# Hydrophobic contact amid charge: a minibinder for ParA

The helical site considered here, on the putative partition protein ParA from Gammaproteobacteria, mixes aliphatic and aromatic side chains with acidic and basic ones. A partner must cover the nonpolar surface while leaving nearby charges access to water or to a counter-charge. All structures and outcomes below are computed predictions, and none has been measured experimentally.

Target sequence: MNQIFIANPKGGCGKTTISTQIAGYYANLGYRVLLVDHDAQKSSSDWLASRPARCSSIQLRATTVETPVSDGEAEVVVHDMPAAWSLDHVADIIHAGDKVLVPVLSSPTDIKACLRFLMELYRSGIFEAGIRMGMVANRSREHTRYYKILIEFLERLESPLVANLRDTQNYVRAMDRGLTIFDLPESRVAADLAQWQPIFDWLDVAPPANPVHTAEALAV

Starting binder: MSEEERERAMRELKKLVLEVGEGMDDEESEEEPEKALSKVLEEEKEGPSNDVTLVLQRVRDELDRRGGDDINIEVLKDLIDLFILKQRRSRQ

Modelled complex:
């Protein structure tokens, strides 16, 4: 079982977008995927409810109570964490070998919130517990001087910048239909697919044990 | 690294980090604060050092003493704090 936590203490960083795209990617590859929606807003639950039945299946757990996922329940578990979470929130569900992805925007205010979050994680001992953490630059349209310094610090903290995701309407267009960019024709999203490859390389999820049938990409 | 090399490295680290906070007048440099702090991080890349942590703490205290509401300076303070935290935990 591969658990992936999408987390940042500040709302509006694209956490639900990243959660849904990862879930759709692995579902399209034939994994049994569970999406756990921890957010009071239920944004990823609403997205999944609108997903066409012909698309690759994703299981849903919508909860505000942290209940461990049982072994064998899914091969990939994507946790869409609350906008303001703490390590106490995940202490019973996160284990060695699990991965945390942290979306970050490039404004100084967003960078400051991210650094405060990283300091709390460091103080908690999460890195000594065998949890891997990576950063995703989301909707990066502007690179401040301090953004470059952040990237340098992240490398030294073993919390690398895994990918840069451009600001594009393709995510909104897909998600409005319960889709991901991986459900769209490649010719429309080729640049976006290329930006995601480093994320999946970093996640390094082993092939599915018993692949399920995948849906074909939807024409738009 | 010899004690003398360590002392020189610490002075250079302090000088580079201070350029981040005020734009140094002692040398003709058009380097941005980001480059100065990146250079400090490159020197630390060789491994944790008590001397590097002490210099960063002194620079952090100097930035804090100056005060002000510049969000970019606050970001630099937080970057330094996070780096120091990592250094101290690595020694444990």
């Amino acid at each position: 079982m591969n658990q992936i936590f999408i987390a940042n203490p500040k709302g509006g960083c694209g956490k639900t977008t990243i959660s849904t795209q990862i879930a759709g990617y692995y579902a399209n590859l034939g994994y049994r995927v569970l999406l756990v929606d921890h957010d009071a807003q239920k944004s990823s639950s609403d997205w999944l409810a609108s997903r066409p039945a012909r698309c690759s299946s994703i299981q849903l757990r919508a909860t505000t109570v942290e209940t461990p996922v049982s072994d064998g329940e899914a091969e990939v578990v994507v946790h869409d964490m609350p906008a303001a979470w703490s390590l106490d929130h995940v202490a019973d569900i996160i284990h060695a070998g699990d991965k945390v992805l942290v979306p970050v925007l490039s404004s100084p205010t967003d960078i400051k919130a991210c650094l405060r979050f990283l300091m709390e994680l460091y103080r908690s001992g999460i890195f000594e517990a065998g949890i891997r953490m990576g950063m995703v630059a989301n909707r990066s349209r502007e690179h401040t001087r301090y953004y470059k310094i952040l990237i340098e610090f992240l490398e030294r903290l073993e919390s690398p910048l895994v990918a840069n995701l451009r600001d594009t309407q393709n995510y909104v267009r897909a998600m409005d239909r319960g889709l991901t960019i991986f459900d769209l024709p490649e010719s429309r999203v080729a640049a976006d697919l290329a930006q995601w490859q480093p994320i999946f390389d970093w996640l390094d999820v082993a092939p599915p044990a018993n692949p399920v049938h995948t849906a074909e990409a939807l024409a738009v | 690294m010899s004690e003398e090399e360590r002392e020189r490295a610490m002075r250079e680290l302090k000088k580079l980090v201070l350029e981040v906070g005020e734009g140094m007048d002692d040398e003709e440099s058009e380097e941005e604060p980001e480059k100065a702090l990146s250079k400090v991080l490159e020197e630390e890349k060789e491994g944790p050092s008590n001397d590097v942590t002490l210099v960063l703490q002194r620079v952090r205290d100097e930035l804090d003493r100056r005060g002000g509401d510049d969000i970019n300076i606050e970001v630099l303070k937080d970057l330094i704090d996070l780096f120091i935290l990592k250094q101290r935990r690595s020694r444990q």

The binder has 92 residues, and every residue numbered above 100 belongs to the target. Initially, binder helix 2 lies against target Ile149, Phe153 and Arg156, while helix 4 runs from Pro108 past Leu115 and Met119 to Tyr122. Each trial alters the best design so far, the incumbent, and is compared with it.

## 1. p.Leu41Met, p.Glu44Trp and p.Asp81Leu

This variant ranks lower than the starting design. In helix 2, Leu41 contacts target Glu152, Phe153 and Arg156, and Glu44 forms a salt bridge with Arg156 that tryptophan cannot make. Asp81, in helix 4, only grazes Met119. The variant has no reliably predicted placement, so its contacts are unknown and no single substitution can be blamed.

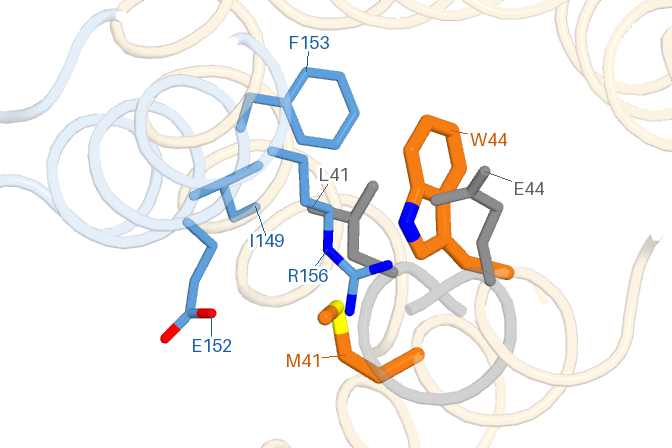
Substitutions p.Leu41Met and p.Glu44Trp, overlaid on the earlier pose near target Phe153 and Arg156, with old side chains gray, new ones orange and target residues blue. Each close-up shows one of several predicted models, with close polar atoms joined by dashes; only those that persist from model to model count as bonds in the text.

## 2. p.Ile71Pro

Proline at this helix 4 position is expected to hurt. Ile71 rests against target Pro108, whereas the variant cannot be positioned with confidence. Proline offers less hydrophobic reach and restricts the backbone, either of which could unsettle this end of the helix.

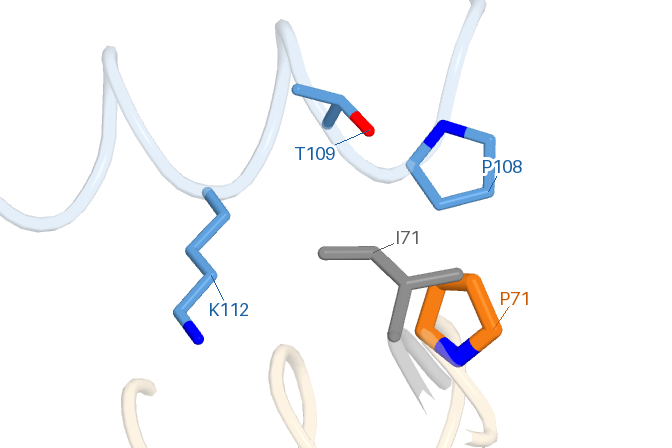
The p.Ile71Pro site beside target Pro108, Thr109 and Lys112.

## 3. p.Glu32Asp, p.Leu82Val and p.Leu85Thr

The combination ranks below the incumbent. Glu32, in helix 2, has no lasting target contact, but the helix 4 leucines together cover target Leu118, Met119, Tyr122, Arg123 and Leu157. Valine and threonine are shorter and, being β-branched, less suited to a helix. That may explain the result, although the variant's placement is too uncertain to tell.

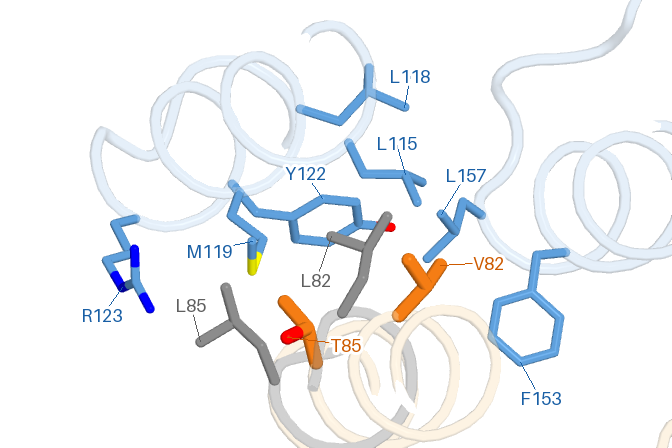
Substitutions p.Leu82Val and p.Leu85Thr, superimposed on the earlier pose around target Met119, Tyr122 and Leu157.

## 4. p.Glu12Phe, p.Glu32Lys and p.Asn72Gln

Together these rank higher, and the variant becomes the incumbent. The pose shifts and brings helix 1 into play. Where Glu12 had no persistent partner, Phe12 lies against target Glu152, Phe153 and Arg156. Binder Lys15 gains a salt bridge with Glu152, and Glu19 reaches Arg145 and Ile149.

Gln72, in helix 4, keeps the asparagine's contact with Tyr146, and position 32 stays off the interface. The added aromatic surface is a plausible source of the gain, but it is not tested alone.

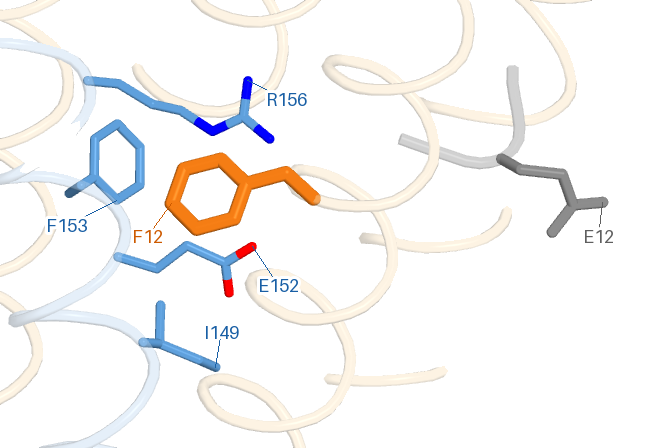
Substitution p.Glu12Phe near target Glu152, Phe153 and Arg156, with the old binder overlaid on the new pose.

## 5. p.Lys15Glu, p.Leu56Ala and p.Asp78Ala

This set is expected to help, and all three are carried forward. Reversing the charge at binder position 15 exchanges the salt bridge to target Glu152 for one to Arg156 and adds contact with Phe153. Phe12 now reaches Leu157, while Glu19 settles against Phe153, close to the like charge of Glu152.

In helix 4, Ala78 gives up the aspartate's salt bridges with Lys112 and Arg116 and its contact with Met119, but still touches Leu115, a natural neighbour for a methyl group. Position 56, in helix 3, is away from the target. The credit cannot be divided, but those bridges are evidently dispensable in this combination.

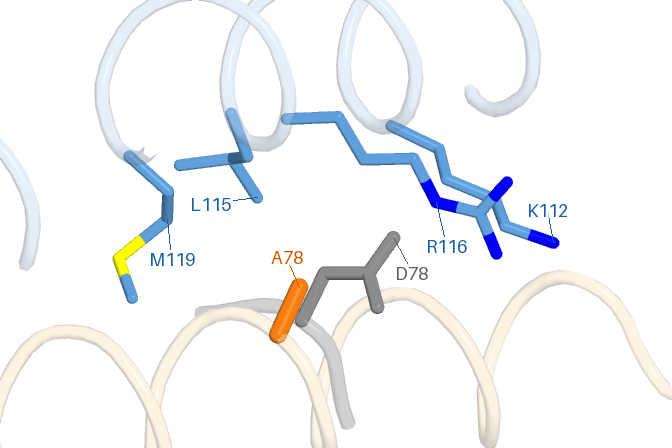
The p.Asp78Ala site among target Lys112, Leu115, Arg116 and Met119.

## 6. p.Glu19Ala

The alanine variant ranks lower. It removes the like-charge pairing of binder Glu19 with target Glu152, but also trades contact with Phe153 for Ile149. Binder Glu15 now approaches Glu152 instead, and Lys86 loses its hydrogen bond to Tyr122. The repulsion seems to be relocated, while some cover for the aromatic ring is lost.

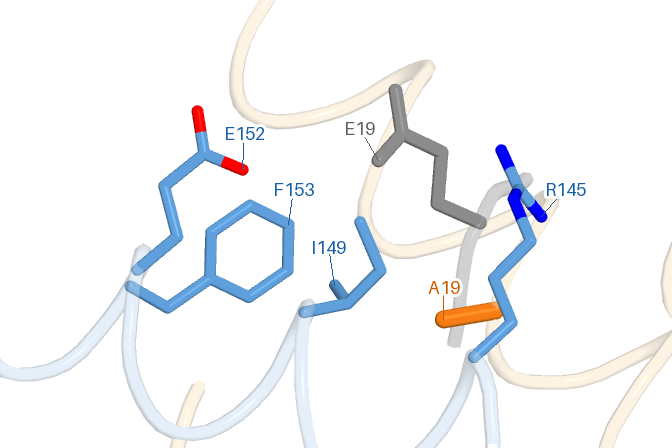
Substitution p.Glu19Ala with target Ile149, Glu152 and Phe153.

## 7. p.Glu74Ala

This substitution is expected to hurt severely. Glu74, in helix 4, both lies along target Lys112 and pairs with its charge. Alanine preserves only the nonpolar contact. Farther away, binder Glu15 loses Phe153 and its bridge to Arg156, and Phe12 loses Leu157. The Lys112 salt bridge may therefore help hold the whole binder in register.

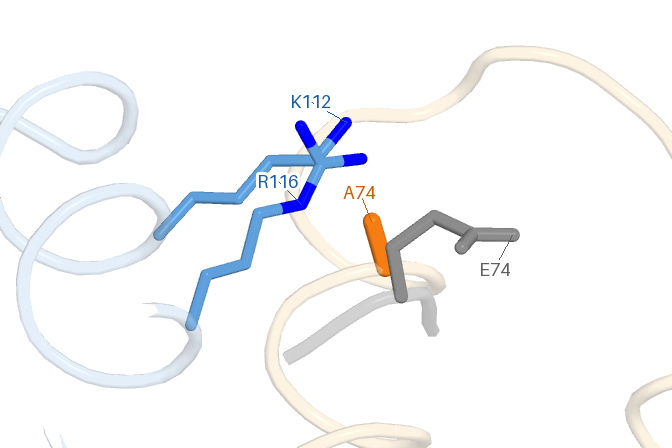
The p.Glu74Ala site facing target Lys112 and Arg116.

## 8. p.Leu85Thr

On its own, the threonine ranks beneath the incumbent. Binder Leu85 contacts target Met119, whereas Thr85 touches Tyr122 instead. A short, polar side chain is probably a poorer match for methionine. This agrees with trial 3, without showing that threonine was the only liability there.

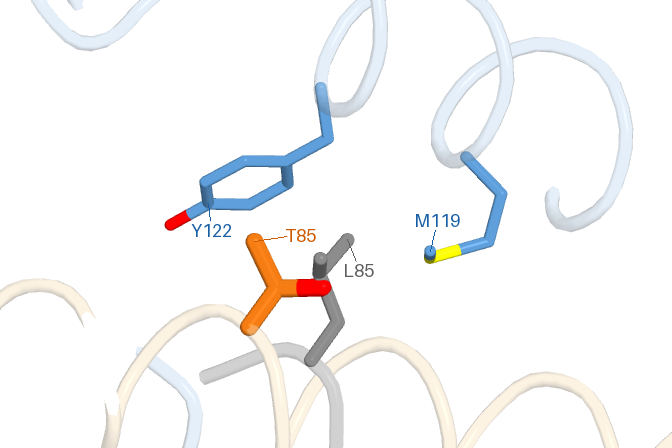
Substitution p.Leu85Thr beside target Met119 and Tyr122.

## 9. p.Gln72Ser

Serine ranks far lower. The backbone hydrogen bond between binder position 72 and target Tyr146 survives, but the side chain no longer lies against the tyrosine. Val75 also loses Leu150, and Glu19 moves from Phe153 toward Arg145 and Ile149. Both asparagine and glutamine make contact with Tyr146, which suggests that serine is too short.

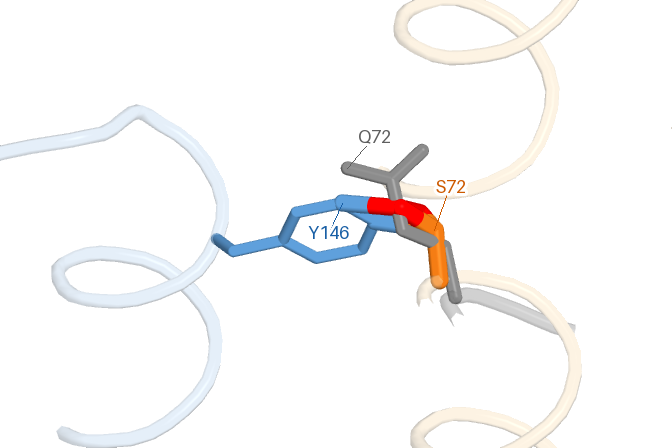
The p.Gln72Ser site next to target Tyr146.

## 10. p.Glu19Ile, p.Glu74Asp and p.Leu82Pro

The three together rank far below the incumbent. The binder adopts a different pose, in which Ile19 contacts target Glu152, Phe153 and Arg156, and Asp74 keeps the Lys112 bridge while hydrogen bonding to Tyr146. Pro82 meets Arg116, abandoning the leucine's contacts with Tyr122 and Leu157. Proline within helix 4 is the likeliest culprit because it interrupts backbone hydrogen bonding, but the effects cannot be separated.

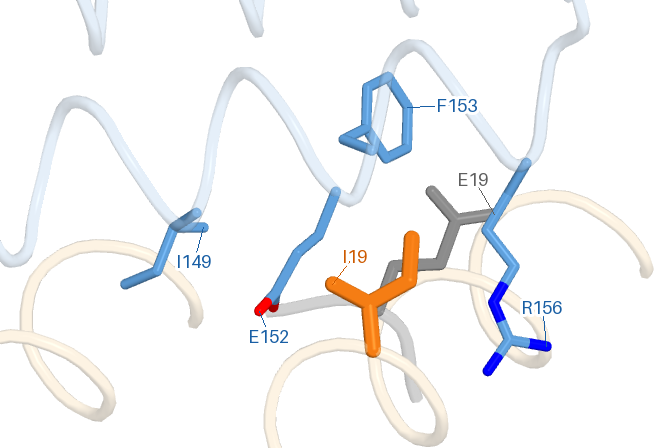
Substitution p.Glu19Ile near target Glu152, Phe153 and Arg156, with the old binder superimposed on the new pose.

## 11. p.Ser29Ala

The variant ranks higher and replaces the incumbent. Neither serine nor alanine at this helix 2 position has a sustained target contact, so the interface does not explain the gain. Alanine's greater preference for helices may steady the binder's own fold.

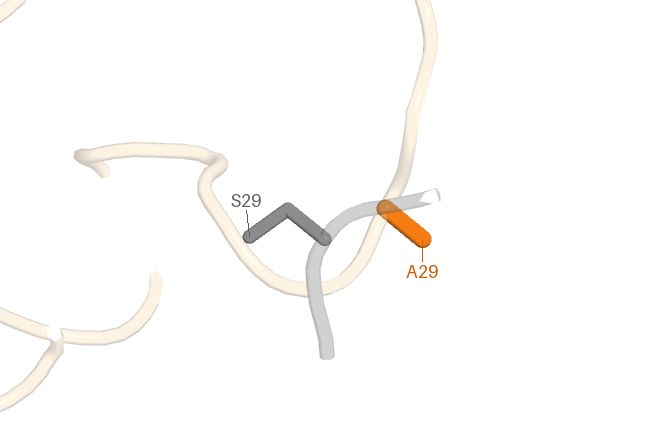
Substitution p.Ser29Ala, with the old binder overlaid on the new pose and no target residue near enough to draw.

## 12. p.Glu19Ala

Repeated with Ala29 present, this substitution again ranks lower. Binder position 19 once more exchanges target Phe153 for Ile149. Glu15 also loses Phe153, Phe12 loses Leu157, and Met24 loses Tyr146. New contacts, including Leu79 with Phe153 and Leu82 with Leu115, apparently do not make up for the loosening along helix 1.

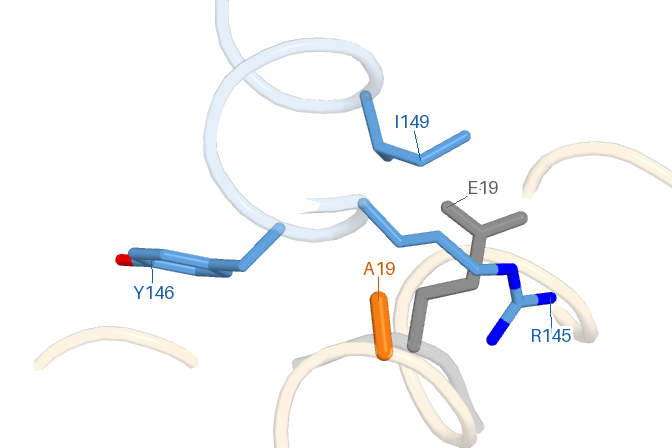
Substitution p.Glu19Ala near target Arg145, Tyr146 and Ile149, with the old binder placed on the new pose.

## 13. p.Lys77Ala

Alanine here is expected to help, and it is retained. Position 77, in helix 4, does not engage the target before or after, and the only contact change is the loss of a salt bridge between binder Glu22 and target Arg145. The contacts thus leave the gain unexplained. A steadier helix, or less positive charge approaching a partly basic surface, might contribute.

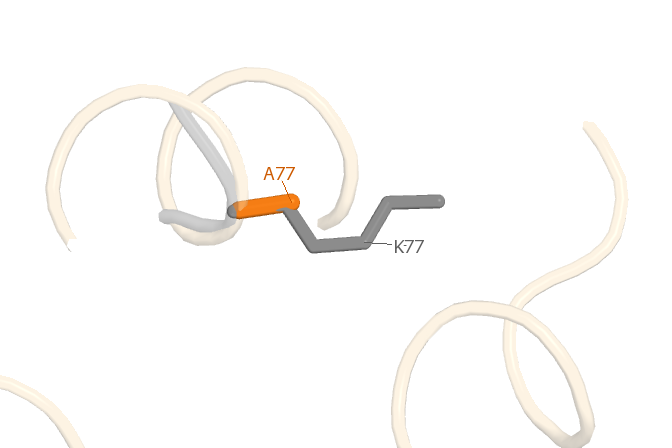
The p.Lys77Ala site, with no target residue within drawing distance.

## 14. p.Asn50Glu

This loop substitution ranks much lower. Neither side chain makes a regular contact with the target, so the interface offers no explanation. Asparagine supports turns and helix caps that glutamate often cannot, and the cost may lie within the binder's fold.

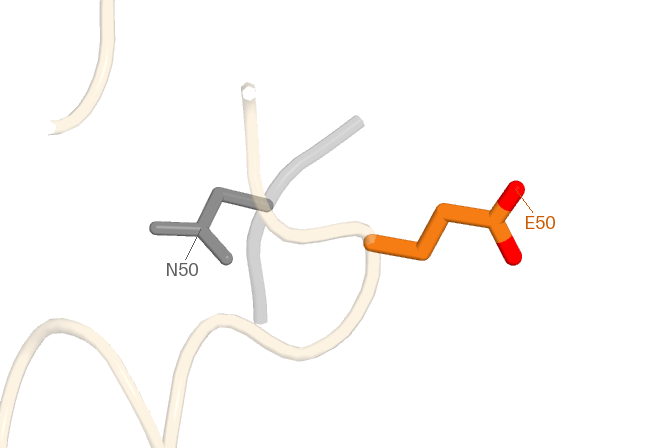
The p.Asn50Glu site, too distant for any target residue to appear.

## 15. p.Leu16Met

Methionine ranks about level with leucine, and the incumbent stands. Both touch target Phe153 from helix 1, and binder Leu79 gains a contact with Leu150 in the variant. Two nonpolar side chains of similar size appear to serve equally well.

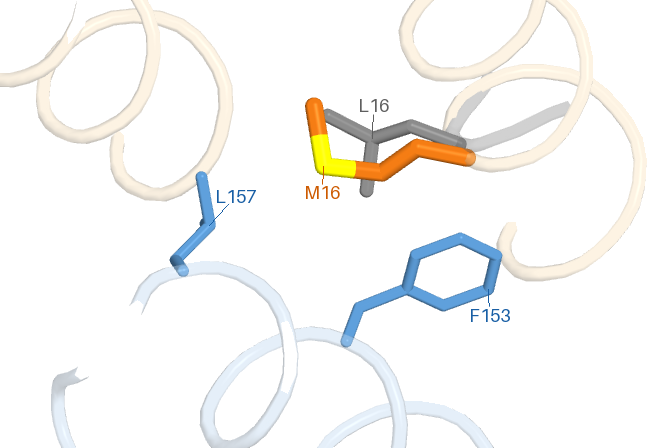
Substitution p.Leu16Met beside target Phe153 and Leu157.

## 16. p.Leu16Met, p.Glu19Ala and p.Gly47Asn

The ranking is essentially unchanged, and none of these is adopted. Binder Met16 holds target Phe153, Val20 shifts from Phe153 to Tyr146, and Asn47 sits in a loop clear of the target.

Unlike in trials 6 and 12, Ala19 keeps contact with Phe153 while shedding the like-charge pairing. This suggests that reaching the ring matters more than having glutamate. Whether Met16, Asn47 or the inherited Ala77 permits this is unresolved.

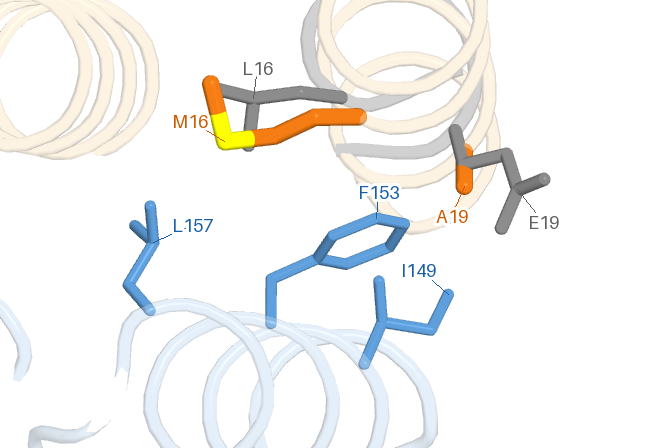
Substitutions p.Glu19Ala and p.Leu16Met with target Ile149, Phe153 and Leu157.

## The final design

The best design is the one from trial 13, which ranks far higher than the start and has a confidently predicted interface. It carries p.Glu12Phe, p.Lys15Glu, p.Ser29Ala, p.Glu32Lys, p.Leu56Ala, p.Asn72Gln, p.Lys77Ala and p.Asp78Ala.

Final sequence: MSEEERERAMRFLKELVLEVGEGMDDEEAEEKPEKALSKVLEEEKEGPSNDVTLVAQRVRDELDRRGGDDIQIEVLAALIDLFILKQRRSRQ

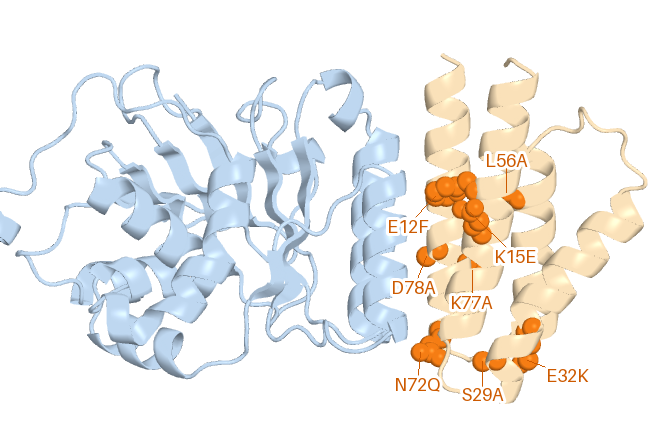
The final complex, with the target pale blue, the binder pale orange and side chains that differ from the start as orange spheres.

## What the target wants

The predictions favor an interface carried by binder helices 1 and 4. Helix 1 surrounds target Phe153 with an aromatic ring at position 12, leucine or methionine at 16, valine at 20, and the glutamate side chains at 15 and 19. Helix 4 lays Ile71, Val75, Ala78, Leu79, Leu82, Phe83 and Leu85 along the largely nonpolar surface from Pro108 through Leu115 and Met119 to Tyr122 and Leu157. Position 72 appears to need enough length to lie against Tyr146.

Among the charges, an acid at 74 facing Lys112 has the clearest support. Glu15 with Arg156 and Arg89 with Glu128 also pair in the final model, though neither pairing is tested alone. Away from the interface, the predictions favor alanine at 29 and 77, and asparagine over glutamate at 50.

They disfavor proline in helix 4, serine at 72, alanine at 74 and threonine at 85. They also caution against relieving the like-charge pairing at 19 if contact with Phe153 is lost in the process.